Client: The target is a HAD family phosphatase from Buchananella hordeovulneris: MPTATLAKLTSFARSGGLLIDLDGTIINSEAGHQALYAEFFTAQGWQVSAELRRQFSGRRAADSFRLLPGPWQGQDPQELEAAAYAFMLPREPDPEPVPGARELVESFSTVCVVTSALRHWAERGVRAVGLEPTNLQFVTAETTTLGKPDPEPYRLGAAALNLPPARCLAVEDTPAGLHSARQAGCGFLIGLATSHAPQALQAAGADLVVPTPAELLPLG

The starting minibinder is: MSLREALRRNEELREFAYILFEIYYRRRRAEYGERGVDPRRILEDTADKVFRLAEKFVRKYRPELL

Modelled complex:
Amino acid sequence: MPTATLAKLTSFARSGGLLIDLDGTIINSEAGHQALYAEFFTAQGWQVSAELRRQFSGRRAADSFRLLPGPWQGQDPQELEAAAYAFMLPREPDPEPVPGARELVESFSTVCVVTSALRHWAERGVRAVGLEPTNLQFVTAETTTLGKPDPEPYRLGAAALNLPPARCLAVEDTPAGLHSARQAGCGFLIGLATSHAPQALQAAGADLVVPTPAELLPLG
Amino acid sequence: MSLREALRRNEELREFAYILFEIYYRRRRAEYGERGVDPRRILEDTADKVFRLAEKFVRKYRPELL
């Protein structure tokens, strides 16, 4: 990592805040969620390409059904989201830690998890990596009026830390999440190349792309 | 068994309905509160919607609870 980039990231850890995604960032959950979506789509009688299904990553279910073209066209996105929740909640897998995620979070004195997932899943996820939810702020599917890629989730995250977005480091694994953070005005965007190509993350606004949070651990 | 009876007996089903209510109340409050709609009507409309959605999808995905 270039010396100037490390110095900048250290400045965010010392005097700024962390806005960090959950799925694919703190916990290794994208394959499990992709499998659940595939099963749900099969239960609806829909054929959905893997490429289209991957675009659900980083978004609330209703937002994906509203924004993405597919066999659901013309159906109420909120009803489809309720159906998806009814199908998926009893089938949720155990969250698996992403290496280095706990240590990255612990490098910052003030942290908000900014996720399209439900609050209960976010709390399970942070506990899975050894973090206590009471030590963190959360923006979740229940919190937002508009979801990623809209800037609202990351603006709410910065507000929860009492910081301007420009003083916040954002960490994301999806284009939708990076677009949200960029549009919110976050000061530096890290893309994690866990489920999307580095070029897609760069195009969405990442200032740095790394394979895992462990690549950032010299930070503070 | 009716949805009301199932809700009375099953904590998991009550938690599901609660999750739906929180999500949809927040979104409807933003949409209709911006237009000046009475918060009491937003609450009532959300409860009606949640009850209908819970019944619809419990019958489809969790019929064993009814």

Consultant: All structures and binding effects here are predictions, and experiments might show otherwise.

Client: Does the binder's p.Phe16Ile variant bind more tightly than the starting design?

Consultant: No, it is predicted to bind less tightly. Phe16, in binder helix 2, rests against target Tyr85 and Ala86, whereas the variant cannot be placed reliably. A broad ring may cover this patch better than branched isoleucine.

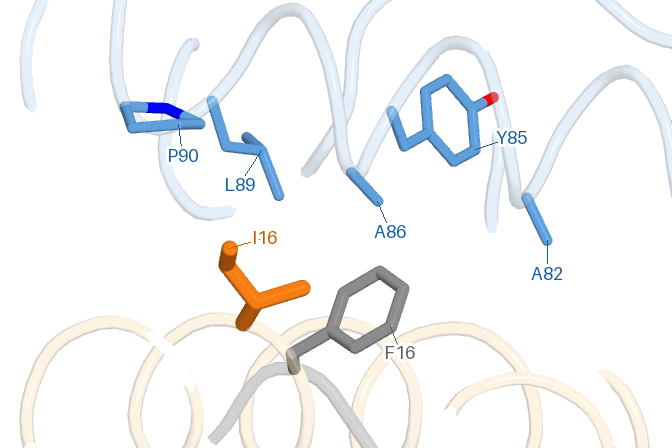
The p.Phe16Ile site, with the old side chain gray, the new one orange and target residues, including Tyr85 and Ala86, blue. Dashes in these pictures mark polar contacts in a single prediction; the text goes by what most predictions agree on, which may be fewer bonds.

Client: Any binding benefit from p.Leu53Ile?

Consultant: None, it is a predicted liability. Leu53, in binder helix 3, lies against target Glu79. With isoleucine no dependable binding arrangement emerges, so the contacts cannot explain the loss.

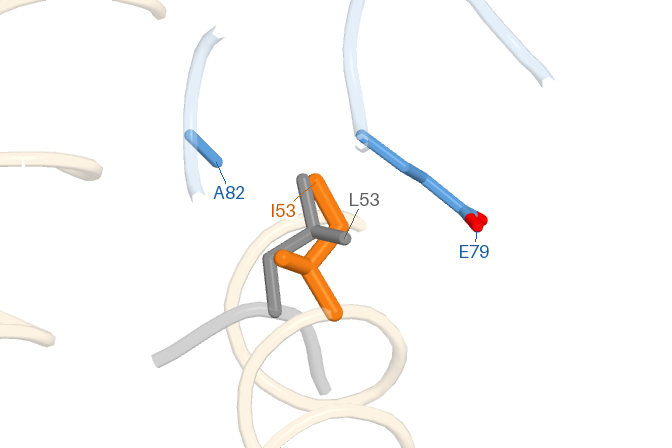
The p.Leu53Ile site beside target Glu79 and Ala82.

Client: Is binding diminished in the p.Arg62Val variant?

Consultant: Yes, predicted binding is diminished. Binder Arg62 sits in a loop without a lasting target contact, and the variant's placement is uncertain, leaving the cause unclear.

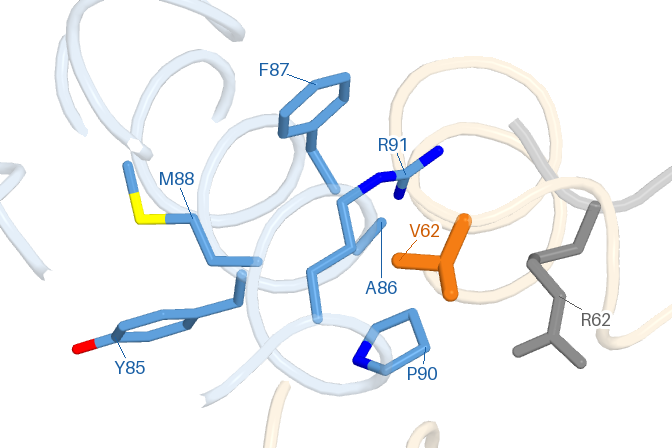
The p.Arg62Val variant overlaid on the earlier pose, near target Ala86 and Pro90.

Client: What should p.Tyr24Ile do to complex formation?

Consultant: Complex formation is predicted to be favoured, making this the incumbent, the best design so far. Tyr24, in binder helix 2, lies against target Gln78 and hydrogen-bonds to its backbone; isoleucine only grazes it. Elsewhere, binder Arg26 gains a hydrogen bond to the target's Glu142 backbone, Lys49 a salt bridge with target Asp76, and Tyr61 contact with target Ala86. Less bulk may let the helices settle better.

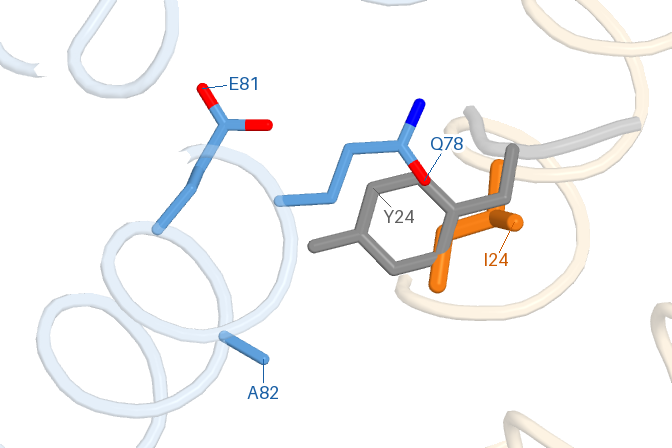
The p.Tyr24Ile site beside target Gln78, Glu81 and Ala82.

Client: Does adding p.Phe57Ala give tighter binding than the incumbent's?

Consultant: Yes, far tighter in the prediction, and it is carried forward. Phe57, in binder helix 3, touches target Glu79, Ala82 and Ala83; alanine keeps only Ala82. Binder Leu53 loses target Ala82, but binder Ile23 reaches target Ala141, and Lys49 touches and hydrogen-bonds to target Gln78. The ring probably props the surfaces apart despite its own contacts.

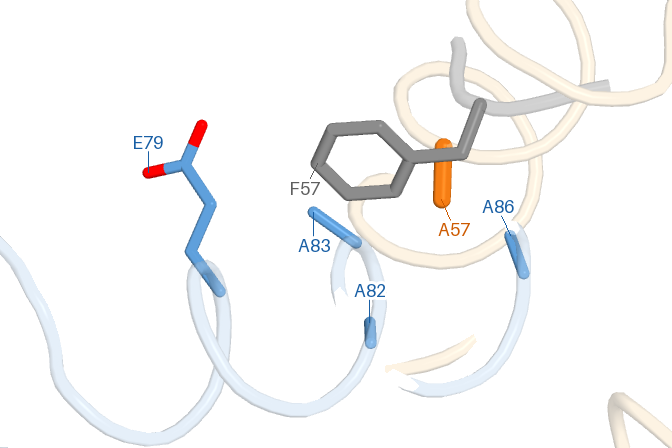
The p.Phe57Ala site facing target Glu79, Ala82 and Ala83.

Client: Any benefit from p.Phe16Trp/p.Arg27Leu?

Consultant: None, the pair is a large predicted liability. In the incumbent, Phe16 nestles among target Ala82, Tyr85, Ala86 and Leu89, while Arg27, also in helix 2, sits near the like-charged target Arg60 and Arg66. The variant has no trustworthy placement. Tryptophan may be too bulky, but neither mutation can be blamed alone.

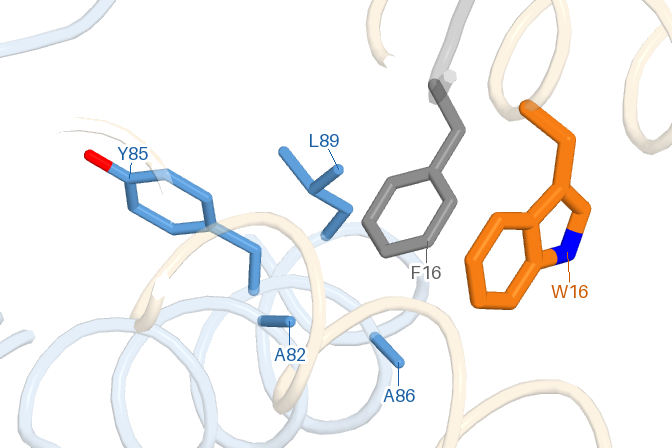
The p.Phe16Trp site overlaid on the earlier pose, with target Ala82, Tyr85, Ala86 and Leu89.

Client: Is binding diminished by p.Leu20Phe?

Consultant: Yes, greatly, according to the model. Either side chain at this helix 2 position meets target Ala82 and Tyr85, but binder Ile23 loses target Ala141. The larger ring may nudge the helix out of a close fit.

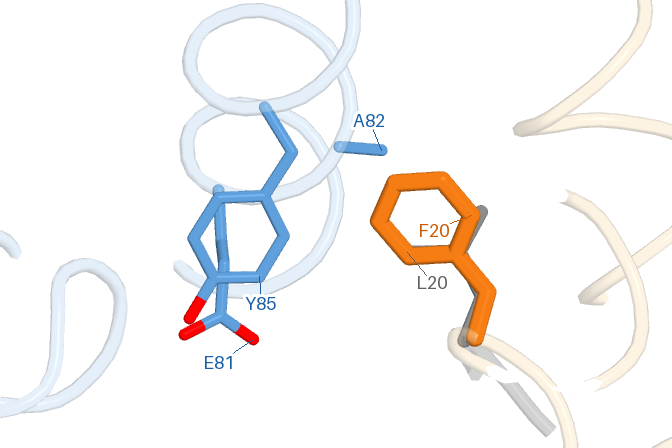
The p.Leu20Phe site against target Glu81, Ala82 and Tyr85.

Client: How should p.Tyr61His affect complex formation?

Consultant: It is predicted to be strongly disfavoured. Tyr61, in binder helix 3, contacts target Phe40, Ala83, Ala86 and Phe87 and hydrogen-bonds to target Gln44. Histidine loses Phe40 and Gln44, plausibly because it cannot reach as far.

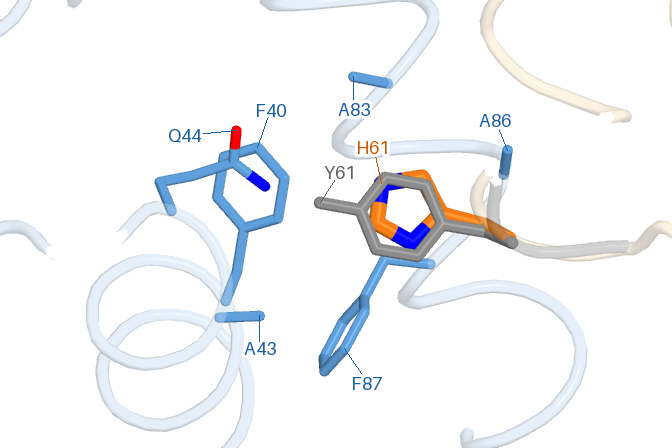
The p.Tyr61His site near target Phe40, Gln44 and Phe87.

Client: Does p.Ala57Gly bind more tightly than the incumbent?

Consultant: No, modelled binding is far weaker. Alanine rests on target Ala82, whereas glycine merely brushes target Ala86. Binder Leu53 loses target Gln78, although binder Lys60 gains a hydrogen bond to target Gln44. A methyl group seems the best fit among those tried, and glycine may also loosen the helix.

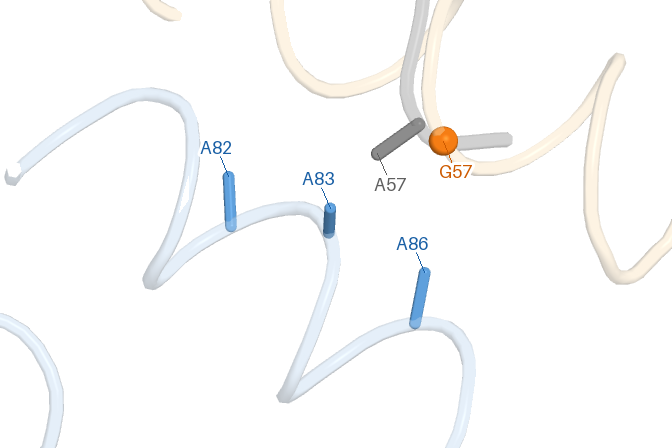
The p.Ala57Gly site facing target Ala82, Ala83 and Ala86.

Client: Any benefit from p.Tyr32Leu/p.Leu53Ile?

Consultant: Yes, a predicted benefit, and both mutations join the incumbent. Position 32, in binder helix 2, has no persistent target contact before or after. Position 53 keeps target Glu79 and trades Gln78 for Ala82. Since p.Leu53Ile alone hurts the starting design, its surroundings may now suit it better, or Leu32 may help indirectly; this step cannot separate them.

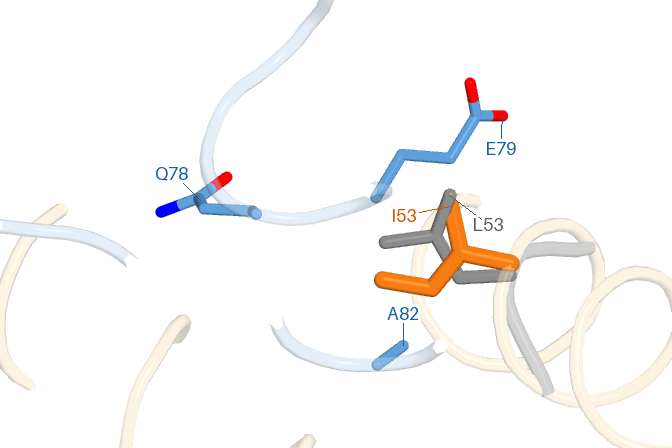
The p.Leu53Ile site beside target Gln78, Glu79 and Ala82.

Client: Is binding diminished with p.Tyr61Leu?

Consultant: Yes, computed binding falls. Like histidine, leucine keeps target Ala83, Ala86 and Phe87 but loses Phe40 and the Gln44 hydrogen bond. Among other shifts, binder Arg27 gains a salt bridge with target Glu81, while binder Leu20 and Ile53 lose target Tyr85 and Ala82, respectively. Hydrophobicity apparently cannot replace tyrosine's reach and hydroxyl.

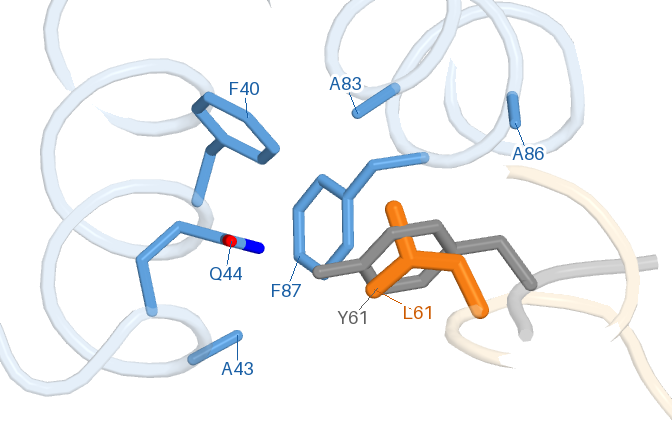
The p.Tyr61Leu site near target Phe40, Gln44 and Phe87.

Client: What is the forecast for complex formation with p.Glu22Asp?

Consultant: It is predicted to be disfavoured. Glu22, in binder helix 2, hardly meets target Glu142, while aspartate sits against it. Repulsion between the acids may outweigh the new contact of binder Ile23 with Glu142 and the salt bridge from binder Arg27 to target Glu81.

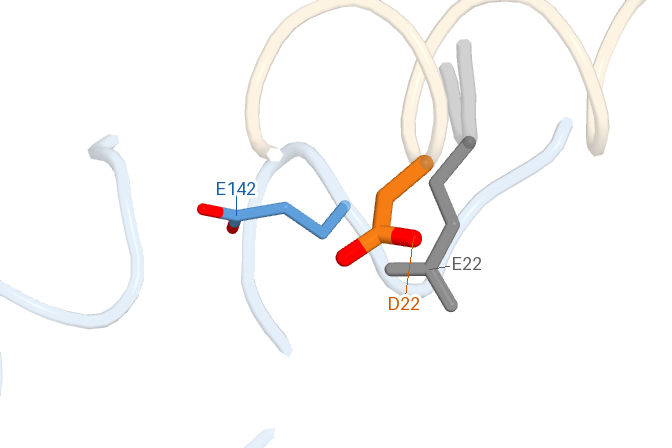
The p.Glu22Asp site beside target Glu142.

Client: Does p.Asp48Glu bind more tightly than the incumbent?

Consultant: No, it is expected to bind about as tightly, so Asp48 stays. Neither acid at this helix 3 position steadily engages the target, and the charge is unchanged.

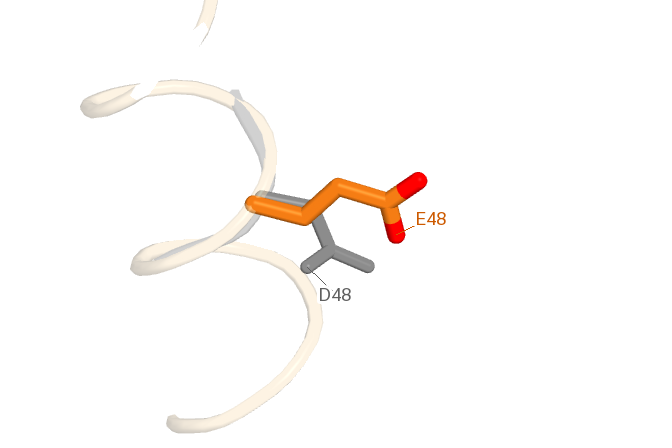
The p.Asp48Glu site, with no target residue close enough to draw.

Client: Any benefit from p.Phe16Tyr?

Consultant: No predicted benefit or harm, so Phe16 stays. Tyrosine keeps target Tyr85 and Ala86, loses Leu89, and swaps packing on Ala82 for a hydrogen bond to its backbone. Binder Glu22 also settles against target Glu142. The similar ring probably preserves what matters.

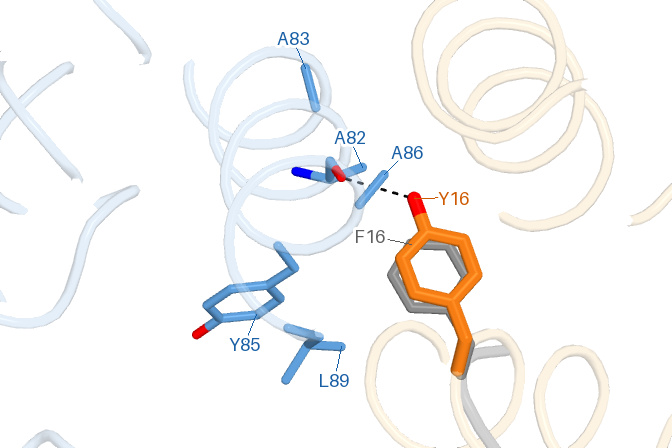
The p.Phe16Tyr site among target Ala82, Tyr85, Ala86 and Leu89.

Client: Is binding diminished in p.Arg27Asp/p.Lys49Tyr?

Consultant: Yes, predicted binding drops. Binder Asp27 replaces a like-charge encounter with a salt bridge to target Arg60. In helix 3, however, Tyr49 exchanges lysine's salt bridge with target Asp76 for a hydrogen bond, and touches target Gln78 without the former hydrogen bond. Binder Ile23 and Ala30 gain target Glu142 and Thr145, respectively, while Phe16 loses target Ala82. Losing lysine may outweigh the gains, but neither mutation is tested alone.

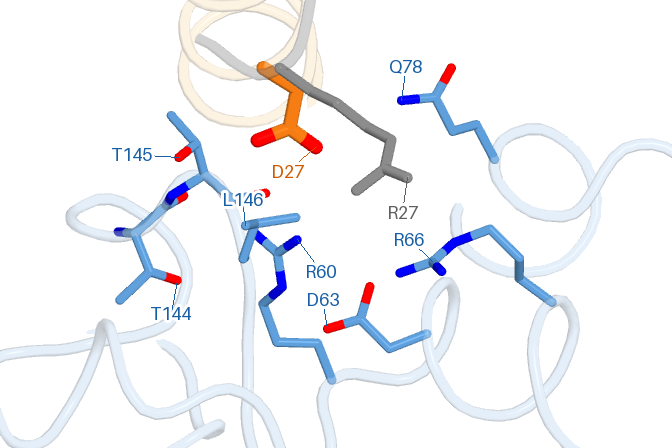
The p.Arg27Asp site near target Arg60, Asp63 and Arg66.

Client: What should p.Glu22Leu do to complex formation?

Consultant: It is predicted to leave it essentially unaffected, so Glu22 stays. Leucine lies against target Glu142, as aspartate does, but without a charge, which may explain why it is tolerated.

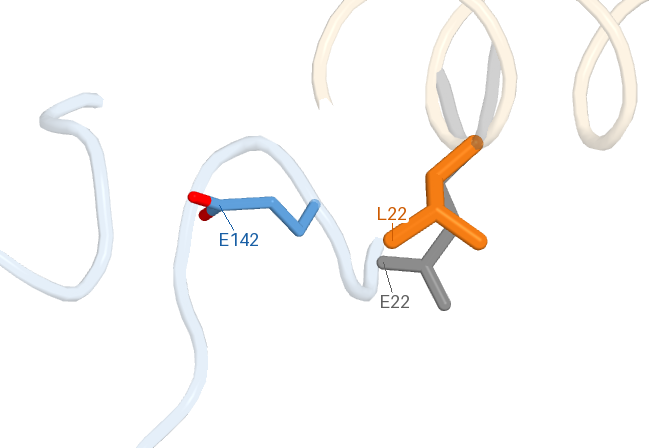
The p.Glu22Leu site beside target Glu142.

Client: Which design is best overall?

Consultant: The p.Tyr24Ile/p.Tyr32Leu/p.Leu53Ile/p.Phe57Ala design, with a confidently modelled interface and far better predicted binding than the start: MSLREALRRNEELREFAYILFEIIYRRRRAELGERGVDPRRILEDTADKVFRIAEKAVRKYRPELL

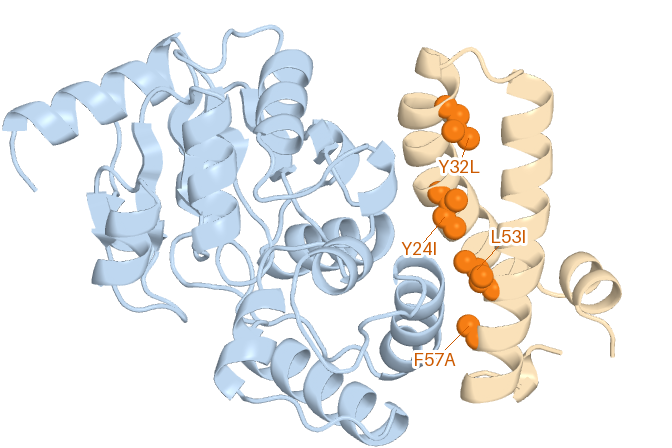
The final complex, with the target pale blue, the binder pale orange and side chains that differ from the start as orange spheres.

Client: What does this target want from a binder?

Consultant: The predictions favour a close, largely hydrophobic fit along the target helix bearing Ala82, Tyr85 and Ala86. On the binder, that means phenylalanine or tyrosine at 16, leucine at 20, isoleucine over tyrosine at 24, alanine at 57, and tyrosine at 61 to reach target Phe40 and Gln44. Binder Ile53 is supported only together with Leu32.

Around this core, the favoured design pairs binder Lys49 and Lys56 with target Asp76 and Glu79, and binder Arg26 with the target's Glu142 backbone, though no step isolates these polar links.

The predictions argue against phenylalanine at binder positions 20 and 57, glycine at 57, isoleucine at 16, shorter side chains at 61, aspartate at 22 and valine at 62, where the final arginine rests on target Ala86 and Pro90. Matching each side chain to the available space appears to matter more than adding contacts.